The binding site on MobI(A/C), a conjugative transfer protein from Klebsiella pneumoniae, posed a problem of mixed chemistry. Along its helical surface, leucines, isoleucines and a tyrosine alternated with charged side chains, mostly lysine and arginine. A binder had to cover the greasy patches without cutting those charges off from water or a partner.

Target sequence: MCIRDRYWVTWKARNQLISQTTYANGGKFMPGRFAPVFKKVGSSQKLTIVWKDFSPRFKNKIEHHGVVVKPKLGGYSVSCFKNALDWELEMILKTENKIKPIRELLAEYHQRKLADIKRLEKLKRLI

Starting binder: MSPEEYFLEFVLYFLIILIEKVLKNVDKYSEEEIEEILKAVTVIRTVMLDEYEKILKKEKKKK

A model of the two together, with the target as the first chain:
Amino acid sequence: MCIRDRYWVTWKARNQLISQTTYANGGKFMPGRFAPVFKKVGSSQKLTIVWKDFSPRFKNKIEHHGVVVKPKLGGYSVSCFKNALDWELEMILKTENKIKPIRELLAEYHQRKLADIKRLEKLKRLI
Amino acid sequence: MSPEEYFLEFVLYFLIILIEKVLKNVDKYSEEEIEEILKAVTVIRTVMLDEYEKILKKEKKKK
């Protein structure tokens, strides 16, 4: 089960509980919008974790890839997630606190990989 | 190049390829497992690069 699907399991449970309570009090049921995804970015194919917005659906049956949510200076914050309800924002930010260290480890791994390849190539010139 | 030097170079590149294959399936691993994998790879690769450098320098000093 990928990171997006694991996130959707928790999101769906909370949405269902809130919708049952809100529905009884005249609220509305909300479809899923945001989820985290592993993604390779740039020409270097650096592996990272981004948030995607899956809100719009199109008729043409092309698989929905979602739209990457761009972080602000300092990373992902409340302002990055337009039109999210308060319970969604709480869940998004709680999840982001957990995934941010992994994103940082992936970035460090990528930089170390590049540096180690350069070191190996430099050592080959000593032959 | 000596066969030993070619072998060590092959092993170093092979480790990079293996880890990239493991990370292809990153969604299968927990947060803790990803952290452990990334740390272990860094340690192994550093140690092997240090040994490779020692061998190259020793071969250069050989009469």
């Amino acid at each position: 089960m990928c990171i997006r699907d694991r996130y959707w399991v928790t999101w769906k449970a909370r949405n269902q509980l809130i919708s049952q309570t809100t529905y009884a009090n005249g609220g509305k049921f909300m479809p899923g919008r945001f989820a985290p995804v592993f993604k390779k970015v740039g020409s270097s194919q650096k592996l990272t974790i981004v948030w995607k917005d899956f809100s719009p659906r199109f008729k043409n049956k092309i698989e929905h890839h979602g739209v990457v949510v761009k972080p602000k200076l300092g990373g992902y914050s409340v302002s990055c997630f337009k039109n999210a309800l308060d319970w969604e924002l709480e869940m998004i930010l709680k999840t982001e606190n957990k995934i941010k260290p992994i994103r940082e480890l992936l970035a460090e791994y990528h930089q170390r990989k590049l540096a180690d390849i350069k070191r190996l190539e430099k050592l080959k010139r000593l032959i | 190049m000596s066969p030993e030097e070619y072998f060590l170079e092959f092993v170093l590149y092979f480790l990079i390829i293996l880890i990239e294959k493991v990370l292809k399936n990153v969604d299968k691993y927990s947060e803790e497992e990803i952290e452990e994998i990334l740390k272990a790879v860094t340690v192994i690769r550093t140690v092997m690069l240090d040994e490779y450098e020692k061998i190259l320098k020793k071969e250069k000093k050989k009469k």

The starting design was a 63-residue minibinder with two helices joined by a loop. A script chose the edits, and each round was compared with the parent sequence, the best design up to that point. All structures and changes in binding described here were computed, and none was measured.

## Round 1

With I16F/E59W, predicted affinity rose. In the first helix, I16 had touched only target I117, whereas the phenylalanine also reached D116 and L120. W59, like the glutamate before it, made no lasting contact. The broader cover from the ring was the likelier cause, although it was not tested alone. Both edits entered the parent sequence.

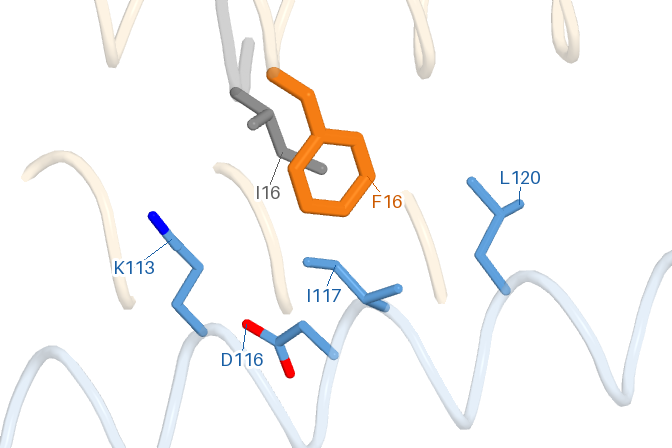
I16F, with the old side chain in gray, the new one in orange, and target K113, D116, I117 and L120 in blue. Throughout, dashed lines are the polar contacts of just the one model drawn; the text goes by what most predictions agree on, which may be fewer bonds.

## Round 2

K24S/K28D/V47T weakened the modelled interaction. Binder K24 and V47 had been free of the target, and loop residue K28 had only grazed target C2. The variant bound in a different pose, with S24 brushing target T10 and neither D28 nor T47 engaged. Such faint contacts did not explain the loss, and the edits were dropped.

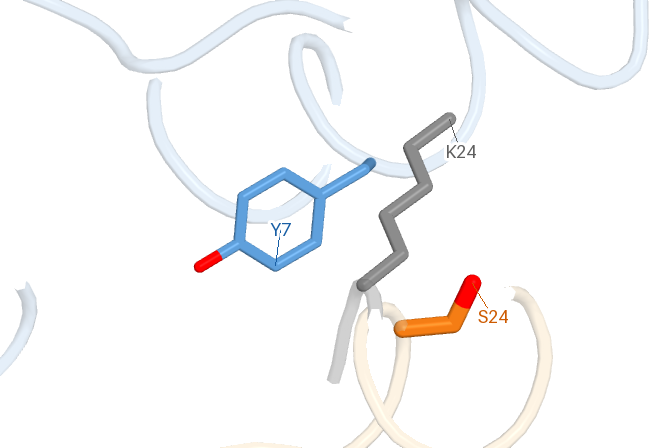
K24S near target Y7, with the old binder superimposed on the new pose.

## Round 3

E31L/Y52F came out behind in the prediction. Both edits were in the second helix. L31 kept the glutamate's contacts with target I3 and I102 but could not form its salt bridge to R6. Y52 had rested against target L120 and L123, while F52, lacking only the hydroxyl, no longer engaged them. Either loss may have mattered, and the parent sequence stood.

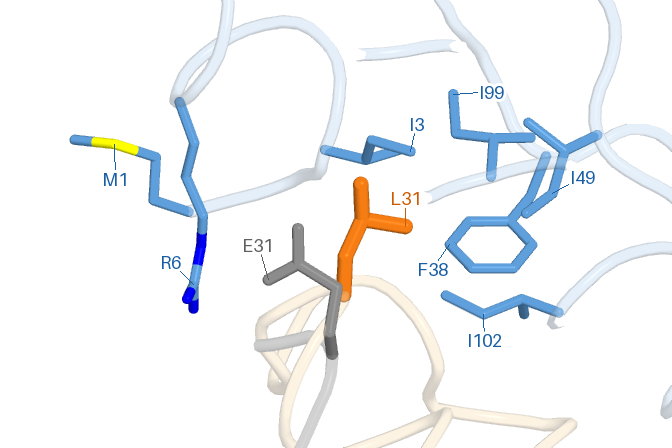
E31L among target residues including I3, R6 and I102.

## Round 4

Computed binding went up with L23F/I34L/L38N, and the pose shifted. Binder L23 had met only target Y109, but F23 covered L105, L106 and Y109. Binder L38 had held that same patch, and the asparagine replacing it kept just L105. Position 34 traded target F38 for a light touch on L105. The ring seemed to take over the hydrophobic patch from the second helix, though no edit could be credited alone. All three were carried forward.

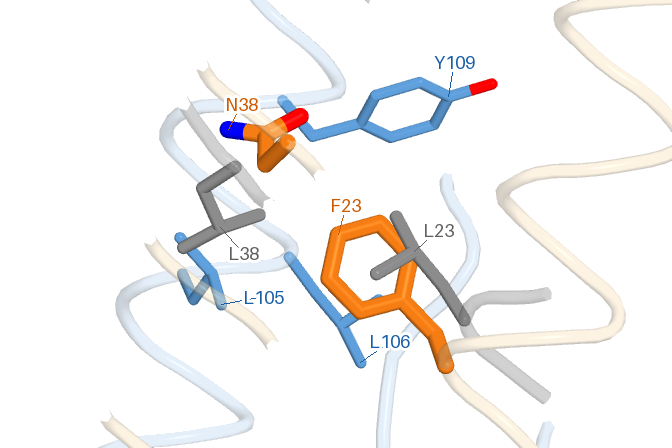
L23F and L38N beside target L105, L106 and Y109, with the old binder superimposed on the new pose.

## Round 5

K24S/V26P/E31L left predicted affinity about level. Binder K24 now lay against target F38 and L47, and serine gave up most of that contact. In the loop, proline at 26 exchanged target I3 and I102 for F38, L47 and L106, while L31 added I102 to its contact with P101. Gains and losses may have cancelled, and the parent sequence was retained.

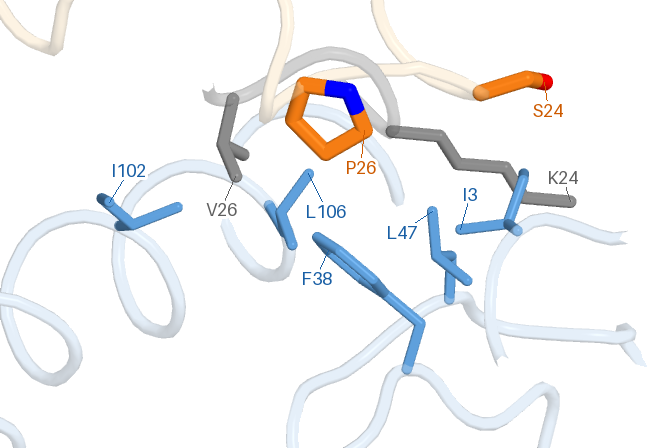
V26P and K24S with target I3, F38, L47, I102 and L106.

## Round 6

For L12F/E20K, predicted affinity fell sharply, and the binder could not be placed reliably. Binder L12 had touched target L120. E20 had formed salt bridges with target K40 and K113 and a hydrogen bond with Y109. A lysine between those lysines would probably be repelled, although the larger ring at 12 could also have interfered. Neither edit was kept.

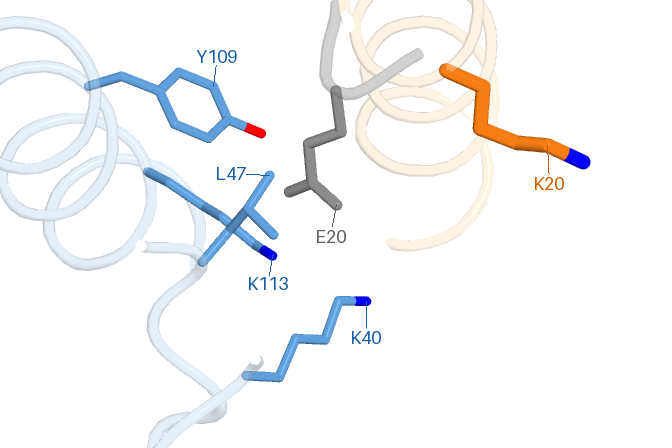
E20K beside target K40, L47, Y109 and K113, with the variant superimposed on the earlier pose.

## Round 7

E20D/L34I also made the modelled interaction much weaker, leaving the pose uncertain. Aspartate preserved the charge at 20 but was one carbon shorter, perhaps too short to reach target K40, K113 and Y109 together. However, I34 also returned a branch near the backbone where leucine had skimmed target L105, so the cause remained open. The variant was discarded.

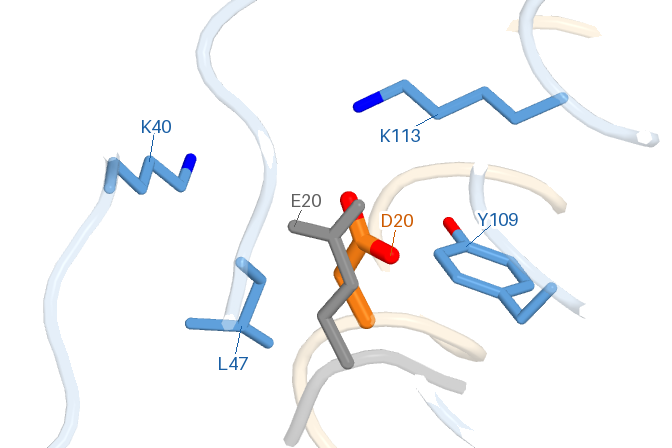
E20D with target K40, L47, Y109 and K113, the variant overlaid on the earlier pose.

## Round 8

D27G/L34V came out far behind in the prediction, with no dependable binding geometry. Loop residue D27 had made a salt bridge with target R6, and glycine removed the charge and probably loosened the loop. Valine at 34, like isoleucine, branches near the backbone and may have suited the shifted helix poorly. Both edits were dropped.

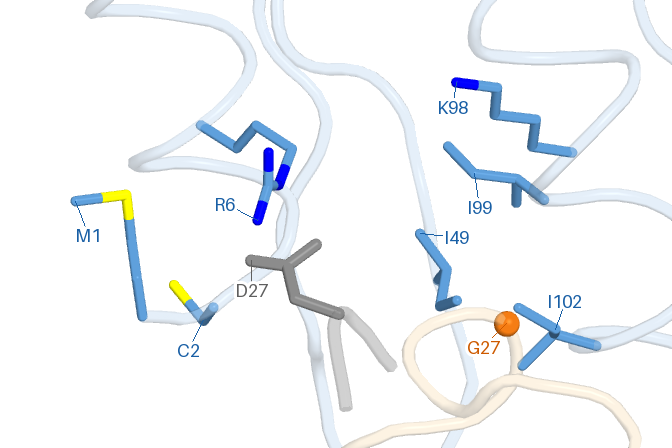
D27G near target residues including C2, R6 and I102, with the variant overlaid on the earlier pose.

## Round 9

Computed binding dropped steeply with D50H/L56Y, and no trustworthy pose emerged. Binder D50 had paired with target R119, a role that a mostly neutral histidine would fill poorly. L56 had nestled against target L123 and I127, where tyrosine may have been too bulky. The parent sequence was unchanged.

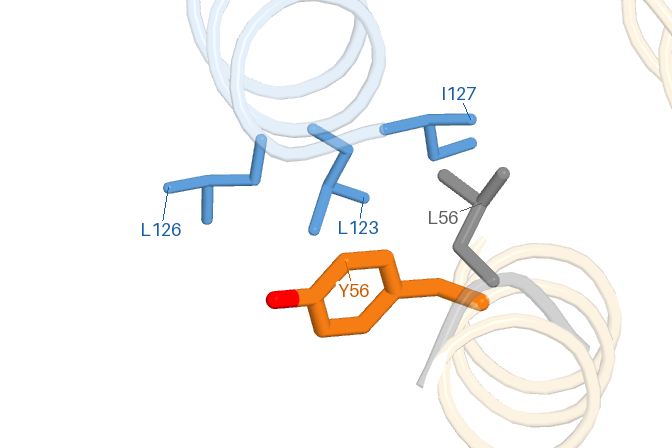
L56Y beside target L123, L126 and I127.

## Round 10

K24W/K60F greatly weakened the modelled interaction and left the binder's position unresolved. Binder K24 had leaned on target F38 and L47, and K60 had brushed L126. Aromatic rings might seem suited to such neighbours, so the old contacts offered no clear explanation. The pair was set aside.

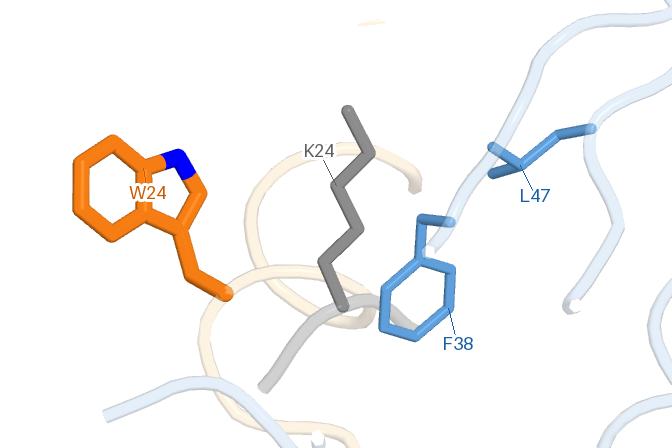
K24W beside target F38 and L47, with the variant superimposed on the earlier pose.

## Round 11

After E35A/R45L/L49E, predicted affinity fell a long way, and the complex could not be modelled with confidence. In the second helix, E35 had touched target L105, R45 had formed a salt bridge with D116, and L49 had lain across D116, R119 and L120. The edits removed the bridge's positive partner and put an acid near D116, plausibly a costly combination. None was retained.

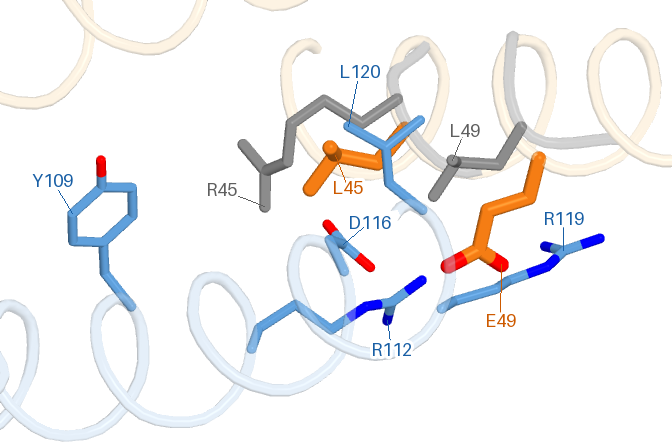
L49E and R45L with target Y109, R112, D116, R119 and L120, the variant overlaid on the earlier pose.

## Round 12

M1W/T42W/D50W sent computed binding far down, again without a reliable pose. Binder M1 had contacted target I127, T42 had met R112, and D50 had paired with R119. Crowding by the tryptophans, loss of the acid, or both could have been responsible. The parent sequence stayed.

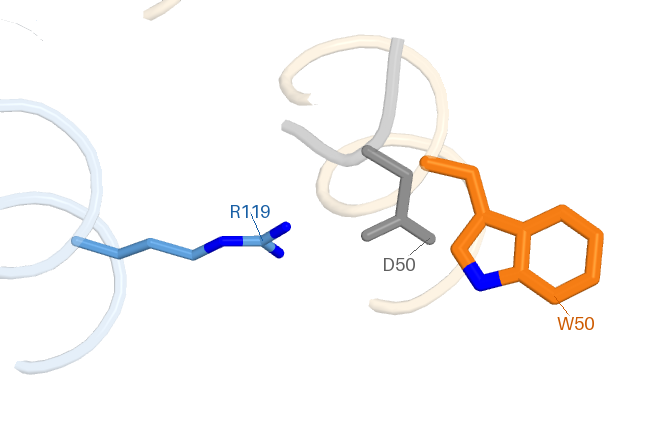
D50W beside target R119, with the variant superimposed on the earlier pose.

## Round 13

F23L/Y52A finished well behind in the prediction. Leucine at 23 still reached target L106 and Y109 but lost L105. Alanine at 52 gave up the tyrosine's contacts with target L120, L123 and K124. The binder thus covered less hydrophobic surface at both ends of the site, a likely reason for the decline. The edits were dropped.

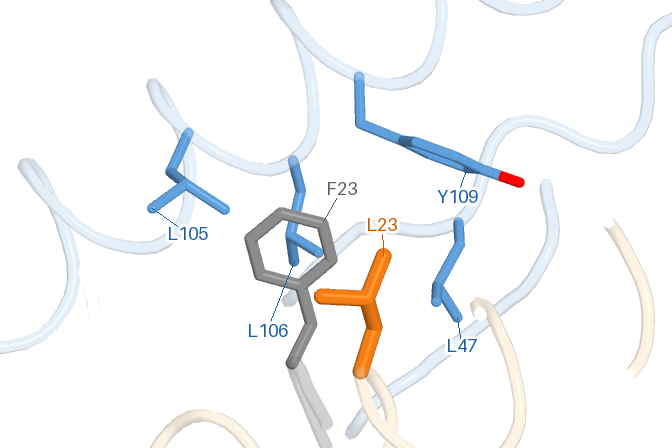
F23L with target L47, L105, L106 and Y109.

## Round 14

The modelled interaction became far weaker with M1I/L49S, and the pose was uncertain. Isoleucine kept the binder's first residue nonpolar, whereas serine was too small to span target D116, R119 and L120 as L49 had. Together with round 11, this suggested that position 49 needed hydrophobic bulk, though neither round isolated it. The variant was not kept.

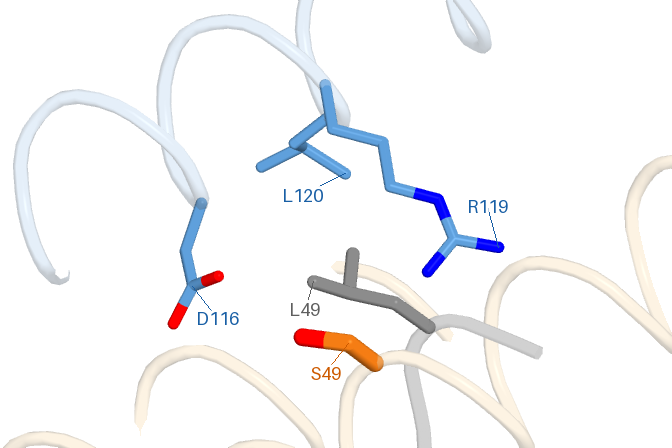
L49S near target D116, R119 and L120, with the variant overlaid on the earlier pose.

## Round 15

Predicted affinity fell heavily with F16Q/N38F/T42F. Binder F16 had covered target Y109, K113 and I117, but glutamine offered only a hydrogen bond to Y109. The new phenylalanines both reached Y109, with position 38 moving from target L105 to E108 and position 42 keeping R112. Binder E9 and L12 lost hold of target L120. The added rings apparently did not offset these losses, and the parent sequence stood.

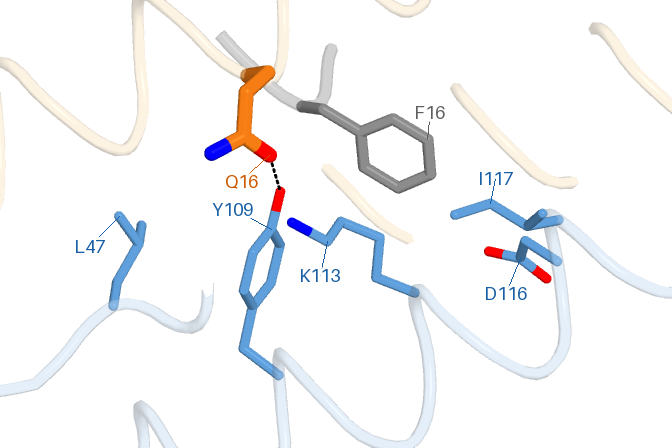
F16Q among target L47, Y109, K113, D116 and I117.

## Round 16

With F16Y/E35D, computed binding went down markedly. The tyrosine kept target K113 and hydrogen-bonded to D116 but left Y109 and I117, while the shorter D35 no longer reached L105. Binder E20 also lost its bonds to target Y109 and K113. The hydroxyl may have drawn the ring away from its hydrophobic seat. Neither edit was carried forward.

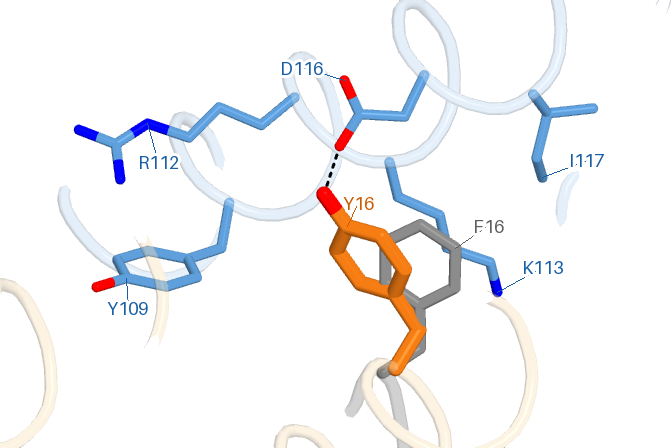
F16Y with target Y109, R112, K113, D116 and I117.

## Round 17

T42S/L56V came out ahead in the prediction. Serine at 42 only grazed target R112, which threonine had contacted more firmly. Valine at 56 kept target I127 and exchanged L123 for L126, and binder V26 regained target F38. Smaller side chains may have let the helices settle better, but the contacts did not clearly account for the gain. Both edits joined the parent sequence.

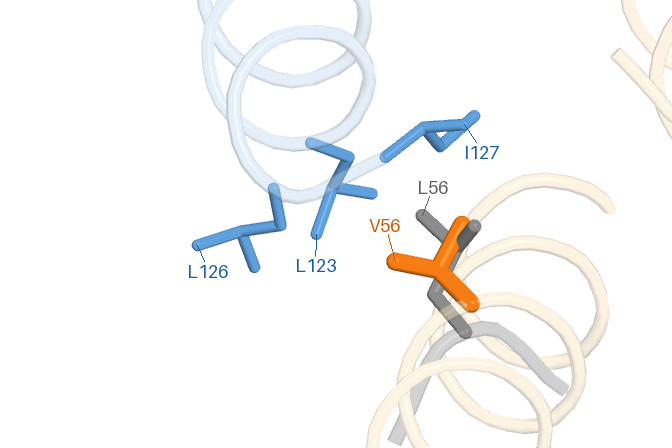
L56V beside target L123, L126 and I127.

## What the predictions favor

The best design combined I16F/E59W, L23F/I34L/L38N and T42S/L56V. Its predicted affinity was far above that of the start, and its interface was modelled with confidence.

Final binder: MSPEEYFLEFVLYFLFILIEKVFKNVDKYSEEELEEINKAVSVIRTVMLDEYEKIVKKWKKKK

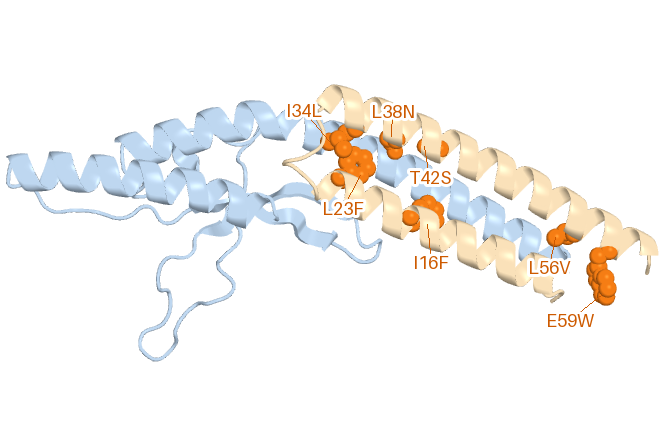
The final complex, with the target in pale blue, the binder in pale orange, and side chains that differ from the start as orange spheres.

Because edits always came in groups, preferences at single positions remained inferences. The predictions favored phenylalanine at binder positions 16 and 23, flanking target Y109 and covering I117, L105 and L106. Farther along, they favored binder L49 and Y52 over target L120, with a compact valine at 56 against L126 and I127.

Around these hydrophobic contacts, the favored designs matched the target's charges: binder E20 with target K40 and K113, D27 with R6, R45 with D116, and D50 and E53 with R119. The predictions argued against reversing or shortening E20, removing those charge partners, making position 16 or 49 polar, or putting large aromatics at 24, 42, 50 or 56, where the better designs had a lysine, an acid or a modest neutral side chain.